The target is the pentacotripeptide-repeat region of a PRORP domain-containing protein, from the 50 kb inversion clade. The binder is an antibody Fv, numbered sequentially along each chain, with H: for heavy and L: for light.

Target sequence: MPRSCFWNAIIVGYVQEEEEVVAFSLFQRMNLDGVVPDEVSLASILSACGNIKVLDVGQQLHCLSVKLGLEPNLFAGSSLIDMYSKCGDIEDAQKIYSRMPERSVVSFNALIAGYAPKNIKEAISLIHEMLILGLKPSEITFVSIIDVCKGSAKVILACRSIVL

Starting binder: VH: QVQLVQSGAEVRKPGASVKVSCKASGDSFSVLRISWVRQAPGQGLEWMGGIIPLFNNANYAQAFQGRVTITANESTSTAYMELSSLRSEDTAIYYCARTQIGIPFFPYWGAGTLVTVSS VL: DIQMTQSPSTLSASIGDRVTITCRASEGIRNFLAWYQQKPGKAPKLLIYKASTLQSGAPSRFSGSGSGTDFTLTISSLQPDDFATYYCQQKNRLTYTFGGGTKLEIK

The structures and the binding effects described here are all computed estimates, and only experiments could confirm them.

### Trial 1: H:S30K + H:P53S

The paired mutations H:S30K and H:P53S ranked better than the starting design. H:S30, in CDR-H1, had made no lasting contact with the target. Its lysine replacement lay against the target's F24 and S25 and hydrogen-bonded to Q28. H:P53, in CDR-H2, had also been idle, and the serine there only grazed Q28. The longer, polar lysine probably reached target residues that serine could not, but the two mutations were not tested apart. Both were carried forward into the reference.

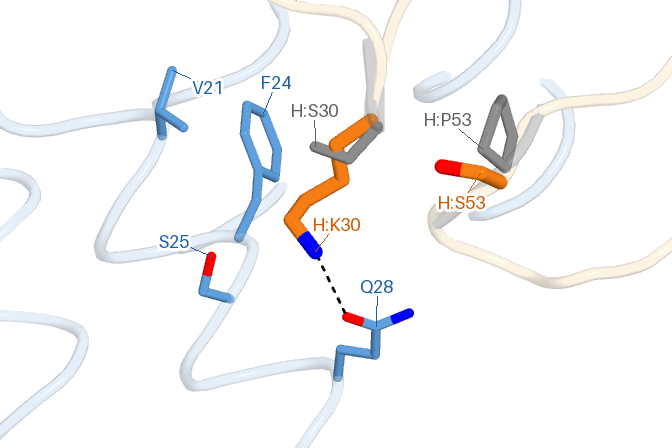
H:S30K and H:P53S near target residues F24, S25 and Q28, with the old side chains in gray, the new ones in orange and the target's in blue. Only one of the repeated predictions is pictured each time, with dashes for its possible hydrogen bonds; some don't hold up in repeat predictions, and the text doesn't count them.

### Trial 2: H:F55V

H:F55V ranked far worse than the reference. In CDR-H2, H:F55 had packed against the target's V57, Q60 and L61. Valine sat against S25 and L26 instead. Nearby, H:K30 lost its packing on S25, and H:L54 lost both its packing on Q28 and its backbone hydrogen bond to that residue. A likely reason is size: valine is too small to fill the space the aromatic ring had occupied. The reference kept H:F55.

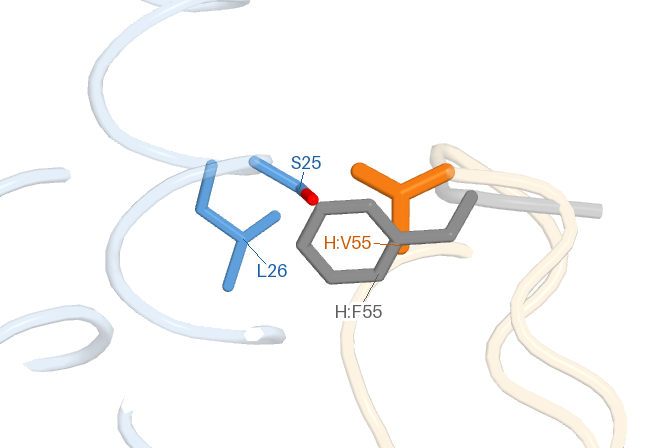
H:F55V near target residues S25 and L26, with the old binder laid onto the new pose.

### Trial 3: H:K30L + H:L54T

Together, H:K30L and H:L54T were predicted to be strongly damaging. In the reference, H:K30 packed on the target's F24 and S25 and hydrogen-bonded to Q28. H:L54, in CDR-H2, packed on F24 and Q28, and its backbone hydrogen-bonded to Q28. The model could not place the double variant reliably, so no new contacts can be described. Leucine cannot make lysine's side-chain hydrogen bond, and threonine is less greasy than leucine, so either change may have contributed. The reference was unchanged.

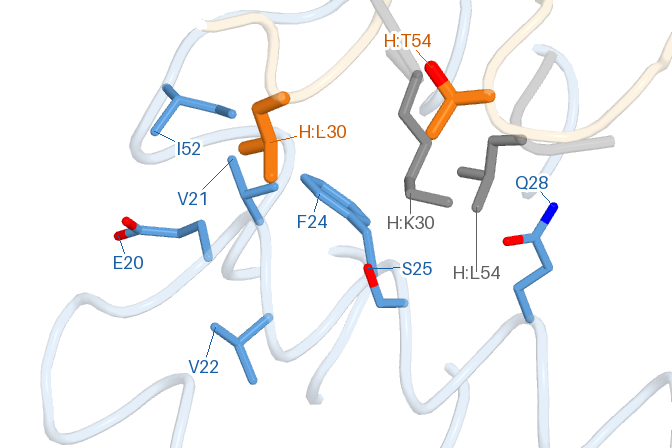
H:K30L and H:L54T near target residues F24, S25 and Q28, with the variant laid onto the earlier design's pose.

### Trial 4: H:K30R + L:L94M

With H:K30R and L:L94M combined, predicted binding was far weaker than the reference. The arginine at H:30 still packed on the target's S25 and hydrogen-bonded to S25 and Q28, but it no longer packed on F24. In CDR-L3, L:L94 had lain against D56, Q59 and Q60; methionine kept the two glutamines and lost D56. These modest shifts do not account for so large a drop, and the trial does not show which mutation was responsible. Neither was kept.

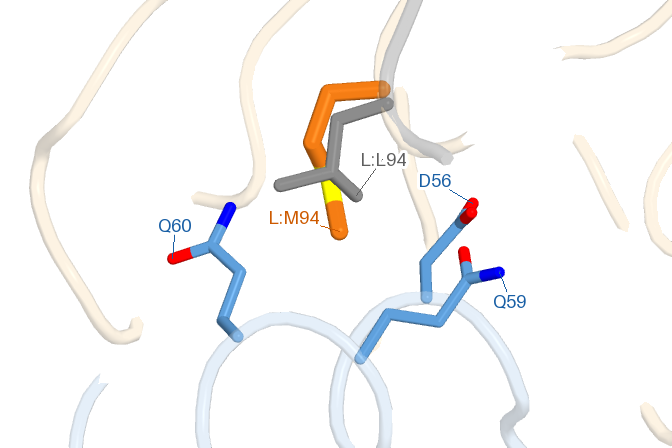
L:L94M near target residues D56, Q59 and Q60.

### Trial 5: L:K91N

L:K91N ranked far worse. L:K91, in CDR-L3, had formed a salt bridge with the target's D56 and a hydrogen bond to Q59. With asparagine there, the model gave no dependable placement. Asparagine is shorter and uncharged, so the probable cost was the loss of a positive charge facing D56. The lysine stayed in the reference.

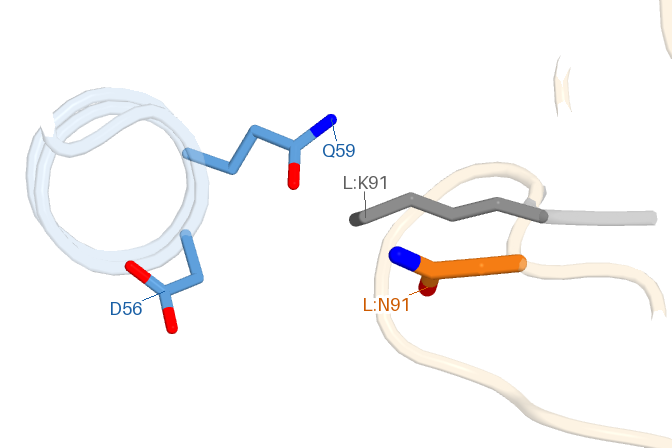
L:K91N near target residues D56 and Q59.

### Trial 6: H:I52M + H:L54I

H:I52M with H:L54I ranked worse than the reference. Both residues are in CDR-H2, and both replacements kept the contacts of their predecessors: position 52 on the target's D56, V57 and Q60, and position 54 on F24 and Q28, including the backbone hydrogen bond to Q28. The one recorded change was at H:K30, which exchanged packing on S25 for a hydrogen bond to it. The contacts therefore do not explain the result. The reference kept H:I52 and H:L54.

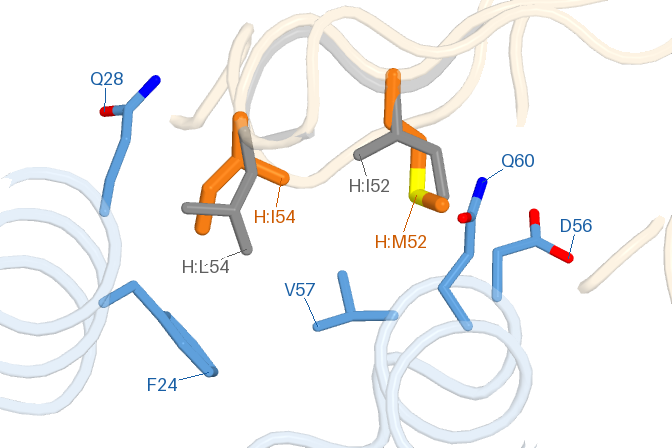
H:I52M and H:L54I near target residues F24, Q28, D56, V57 and Q60.

### Trial 7: H:R33Y + L:F32R

The pair H:R33Y and L:F32R was predicted to be severely damaging. In the reference, H:R33 in CDR-H1 packed on the target's D56 and formed a salt bridge with it, while L:F32 in CDR-L1 packed on L55 and D89. In the variant, the binder settled into a different pose. H:Y33 had no lasting contact, and L:R32 formed a salt bridge with E18. Tyrosine cannot replace arginine's charge, which may be part of the cause, though the two mutations cannot be separated. The reference stood.

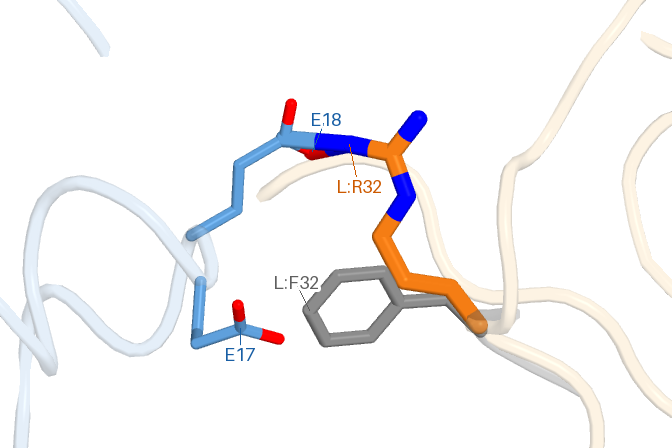
L:F32R near target residues E17 and E18, with the old binder laid onto the new pose.

### Trial 8: L:K50E + L:L94M

L:K50E and L:L94M together were predicted to be tolerated, ranking about level with the reference. L:K50, in CDR-L2, had only brushed the target's C87 and G88, and glutamate there made no steady contact. Methionine at L:94 lay against Q60 and C63, whereas leucine had covered D56, Q59 and Q60. With so little contact at L:50 to begin with, reversing its charge may simply have cost little. As there was no gain, neither mutation was adopted.

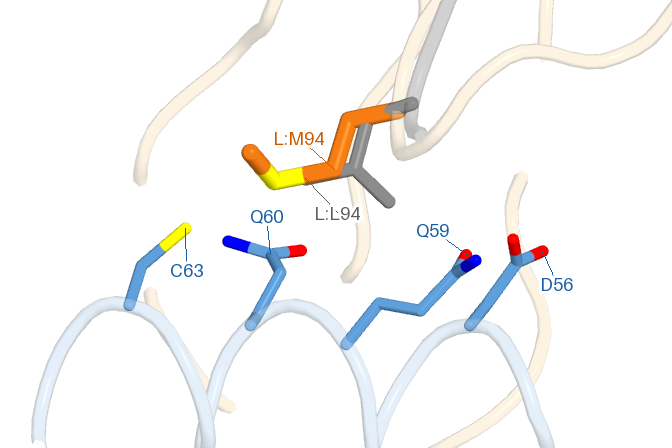
L:L94M near target residues D56, Q59, Q60 and C63.

### Trial 9: H:R33N

H:R33N, tested alone, ranked far worse. Arginine had packed on the target's D56 and paired with its charge. Asparagine still hydrogen-bonded to D56, but the salt bridge was gone and the pose shifted. This suggests that a neutral polar contact is a poor substitute for a positive charge here. H:R33 remained in the reference.

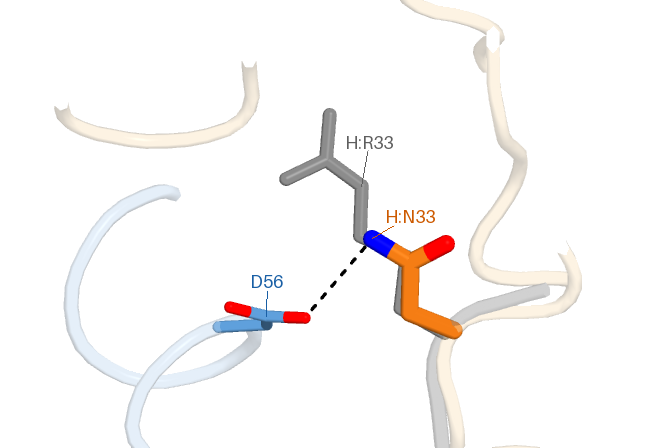
H:R33N near target residue D56.

### Trial 10: H:I101F + L:N31A

H:I101F combined with L:N31A ranked better than the reference. H:I101, in CDR-H3, had packed on the target's I52; phenylalanine packed on both I52 and V54. L:31, in CDR-L1, had no steady contact before or after. L:R93 now lay near K95, a like charge. The larger aromatic surface at H:101 plausibly helped, although L:N31A was never tested alone. Both mutations entered the reference.

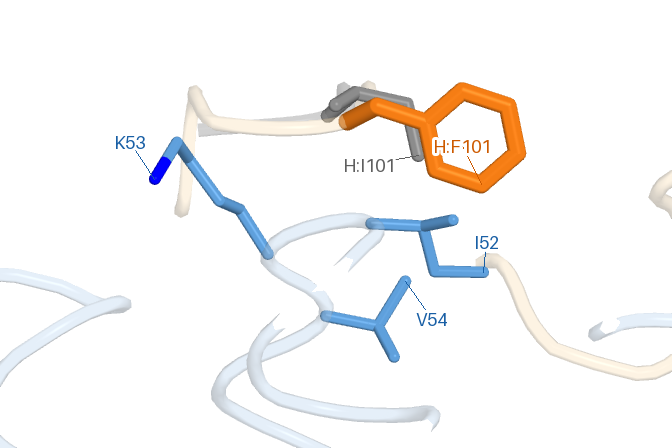
H:I101F near target residues I52, K53 and V54.

### Trial 11: L:K50V

L:K50V was predicted to be highly damaging. The lysine had only grazed the target's C87 and G88, yet with valine the model found no trustworthy pose. Such slight contacts do not explain so large a loss. One possibility is that a nonpolar side chain suits this spot badly, since charged glutamate was tolerated there alongside L:L94M. The reference kept the lysine.

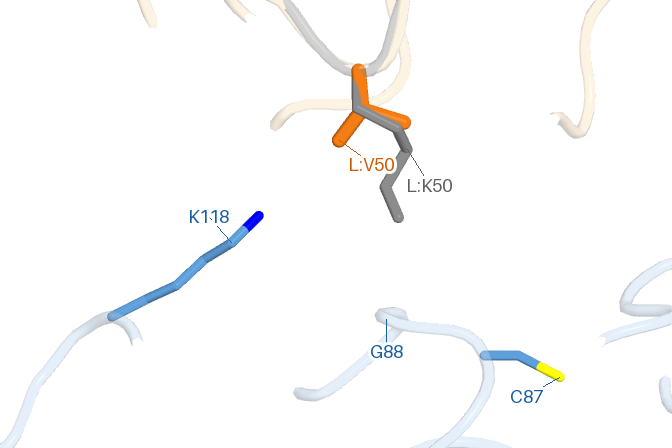
L:K50V near target residues C87, G88 and K118, with the variant laid onto the earlier design's pose.

### Trial 12: H:I52R + L:F32V

With H:I52R and L:F32V, predicted binding was far weaker. H:I52 had packed on the target's D56, V57 and Q60, and L:F32 on L55 and D89. No reliable pose emerged for the variant. A bulky charge at H:52 and a smaller side chain at L:32 could each have disturbed the packing, but the trial cannot divide the blame. Both original residues were retained.

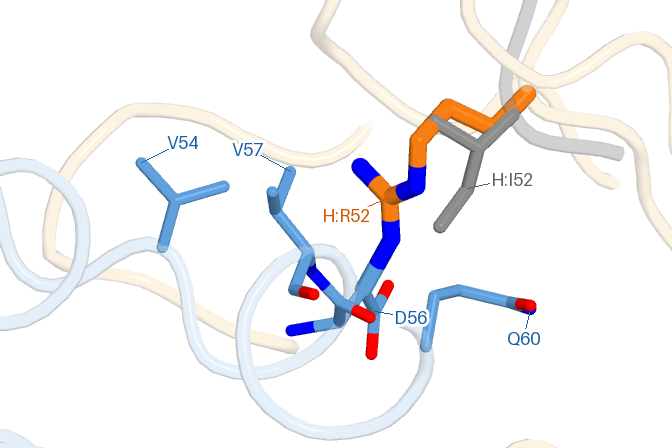
H:I52R near target residues V54, D56, V57 and Q60.

### Trial 13: L:R93F

L:R93F ranked better than the reference. In CDR-L3, the arginine had formed a salt bridge with the target's D92 while lying close to the like charge of K95. Phenylalanine gave up both and packed on Q59 and C63. L:K50 also gained a hydrogen bond to the backbone of G88. Packing by the ring, with relief from the nearby lysine, may have outweighed the lost salt bridge. The mutation was carried forward.

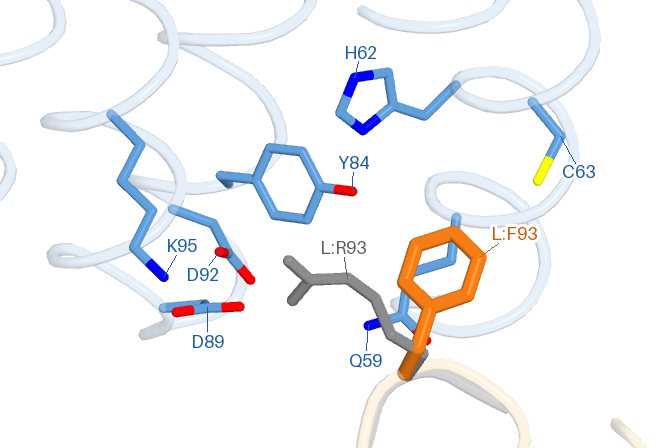
L:R93F near target residues Q59, C63, D92 and K95.

### Trial 14: H:T99F

H:T99F ranked worse. The threonine, in CDR-H3, had barely met the target's D56, whereas phenylalanine packed against it. Nearby, the hydrogen bond to Q60 passed from H:N59 to H:N57. More contact did not mean better predicted binding, perhaps because a greasy ring is a poor partner for an acidic side chain. The threonine stayed.

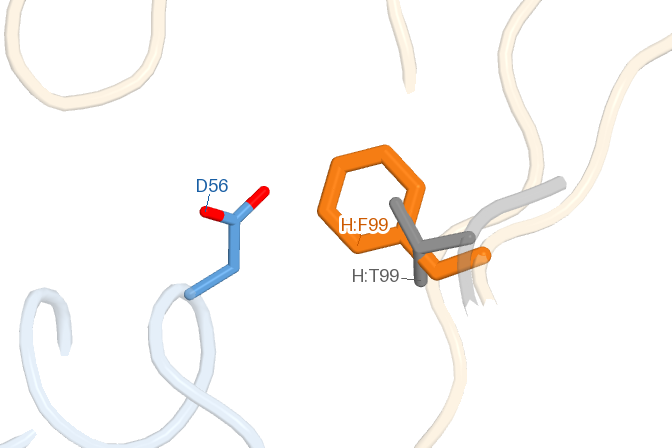
H:T99F near target residue D56.

### Trial 15: H:I52V + H:F55N

H:I52V and H:F55N together ranked far worse. The isoleucine had packed on the target's D56, V57 and Q60, and the phenylalanine on V57, Q60 and L61. The variant had no dependable pose. Both replacements are smaller, and asparagine is also polar, so lost nonpolar packing is a reasonable suspicion. The reference was left as it was.

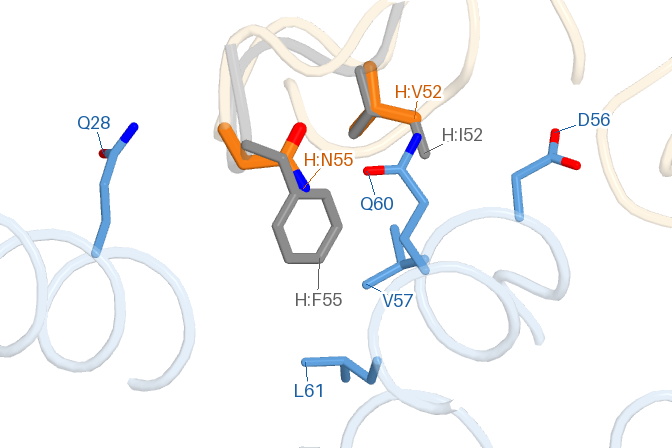
H:I52V and H:F55N near target residues D56, V57, Q60 and L61, with the variant laid onto the earlier design's pose.

### What this target wants from a binder

The best design overall was the reference reached with L:R93F. It carries H:S30K, H:P53S, H:I101F, L:N31A and L:R93F, and its predicted binding is far stronger than that of the starting design.

Final binder: VH: QVQLVQSGAEVRKPGASVKVSCKASGDSFKVLRISWVRQAPGQGLEWMGGIISLFNNANYAQAFQGRVTITANESTSTAYMELSSLRSEDTAIYYCARTQFGIPFFPYWGAGTLVTVSS VL: DIQMTQSPSTLSASIGDRVTITCRASEGIRAFLAWYQQKPGKAPKLLIYKASTLQSGAPSRFSGSGSGTDFTLTISSLQPDDFATYYCQQKNFLTYTFGGGTKLEIK

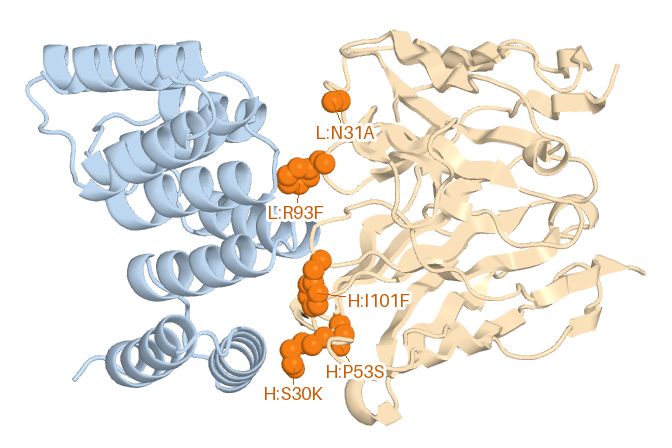
The whole final complex, with the target in pale blue, the binder in pale orange and the side chains that differ from the start as orange spheres.

The predictions favor positive charge around the target's D56: arginine at H:33 and lysine at L:91. Neutral asparagine was strongly unfavorable at either position when tested alone.

They also favor nonpolar bulk over V57, Q60 and L61. H:F55 should stay large and aromatic, since valine alone was far worse. Isoleucine at H:52 and leucine at H:54 look worth keeping, though their replacements were tested only in pairs. The same doubt applies to L:F32 over L55 and D89.

Phenylalanine is favored at L:93, and probably at H:101 against I52 and V54. An aromatic ring is not welcome everywhere, however: at H:99, beside D56, threonine was preferred.

At H:30, lysine is the best-supported choice for reaching F24, S25 and Q28, but every trial there included a second mutation. At L:50, valine is best avoided and lysine is the safe choice. At L:94, methionine was tolerated in one pairing but not in another, so leucine is the cautious option.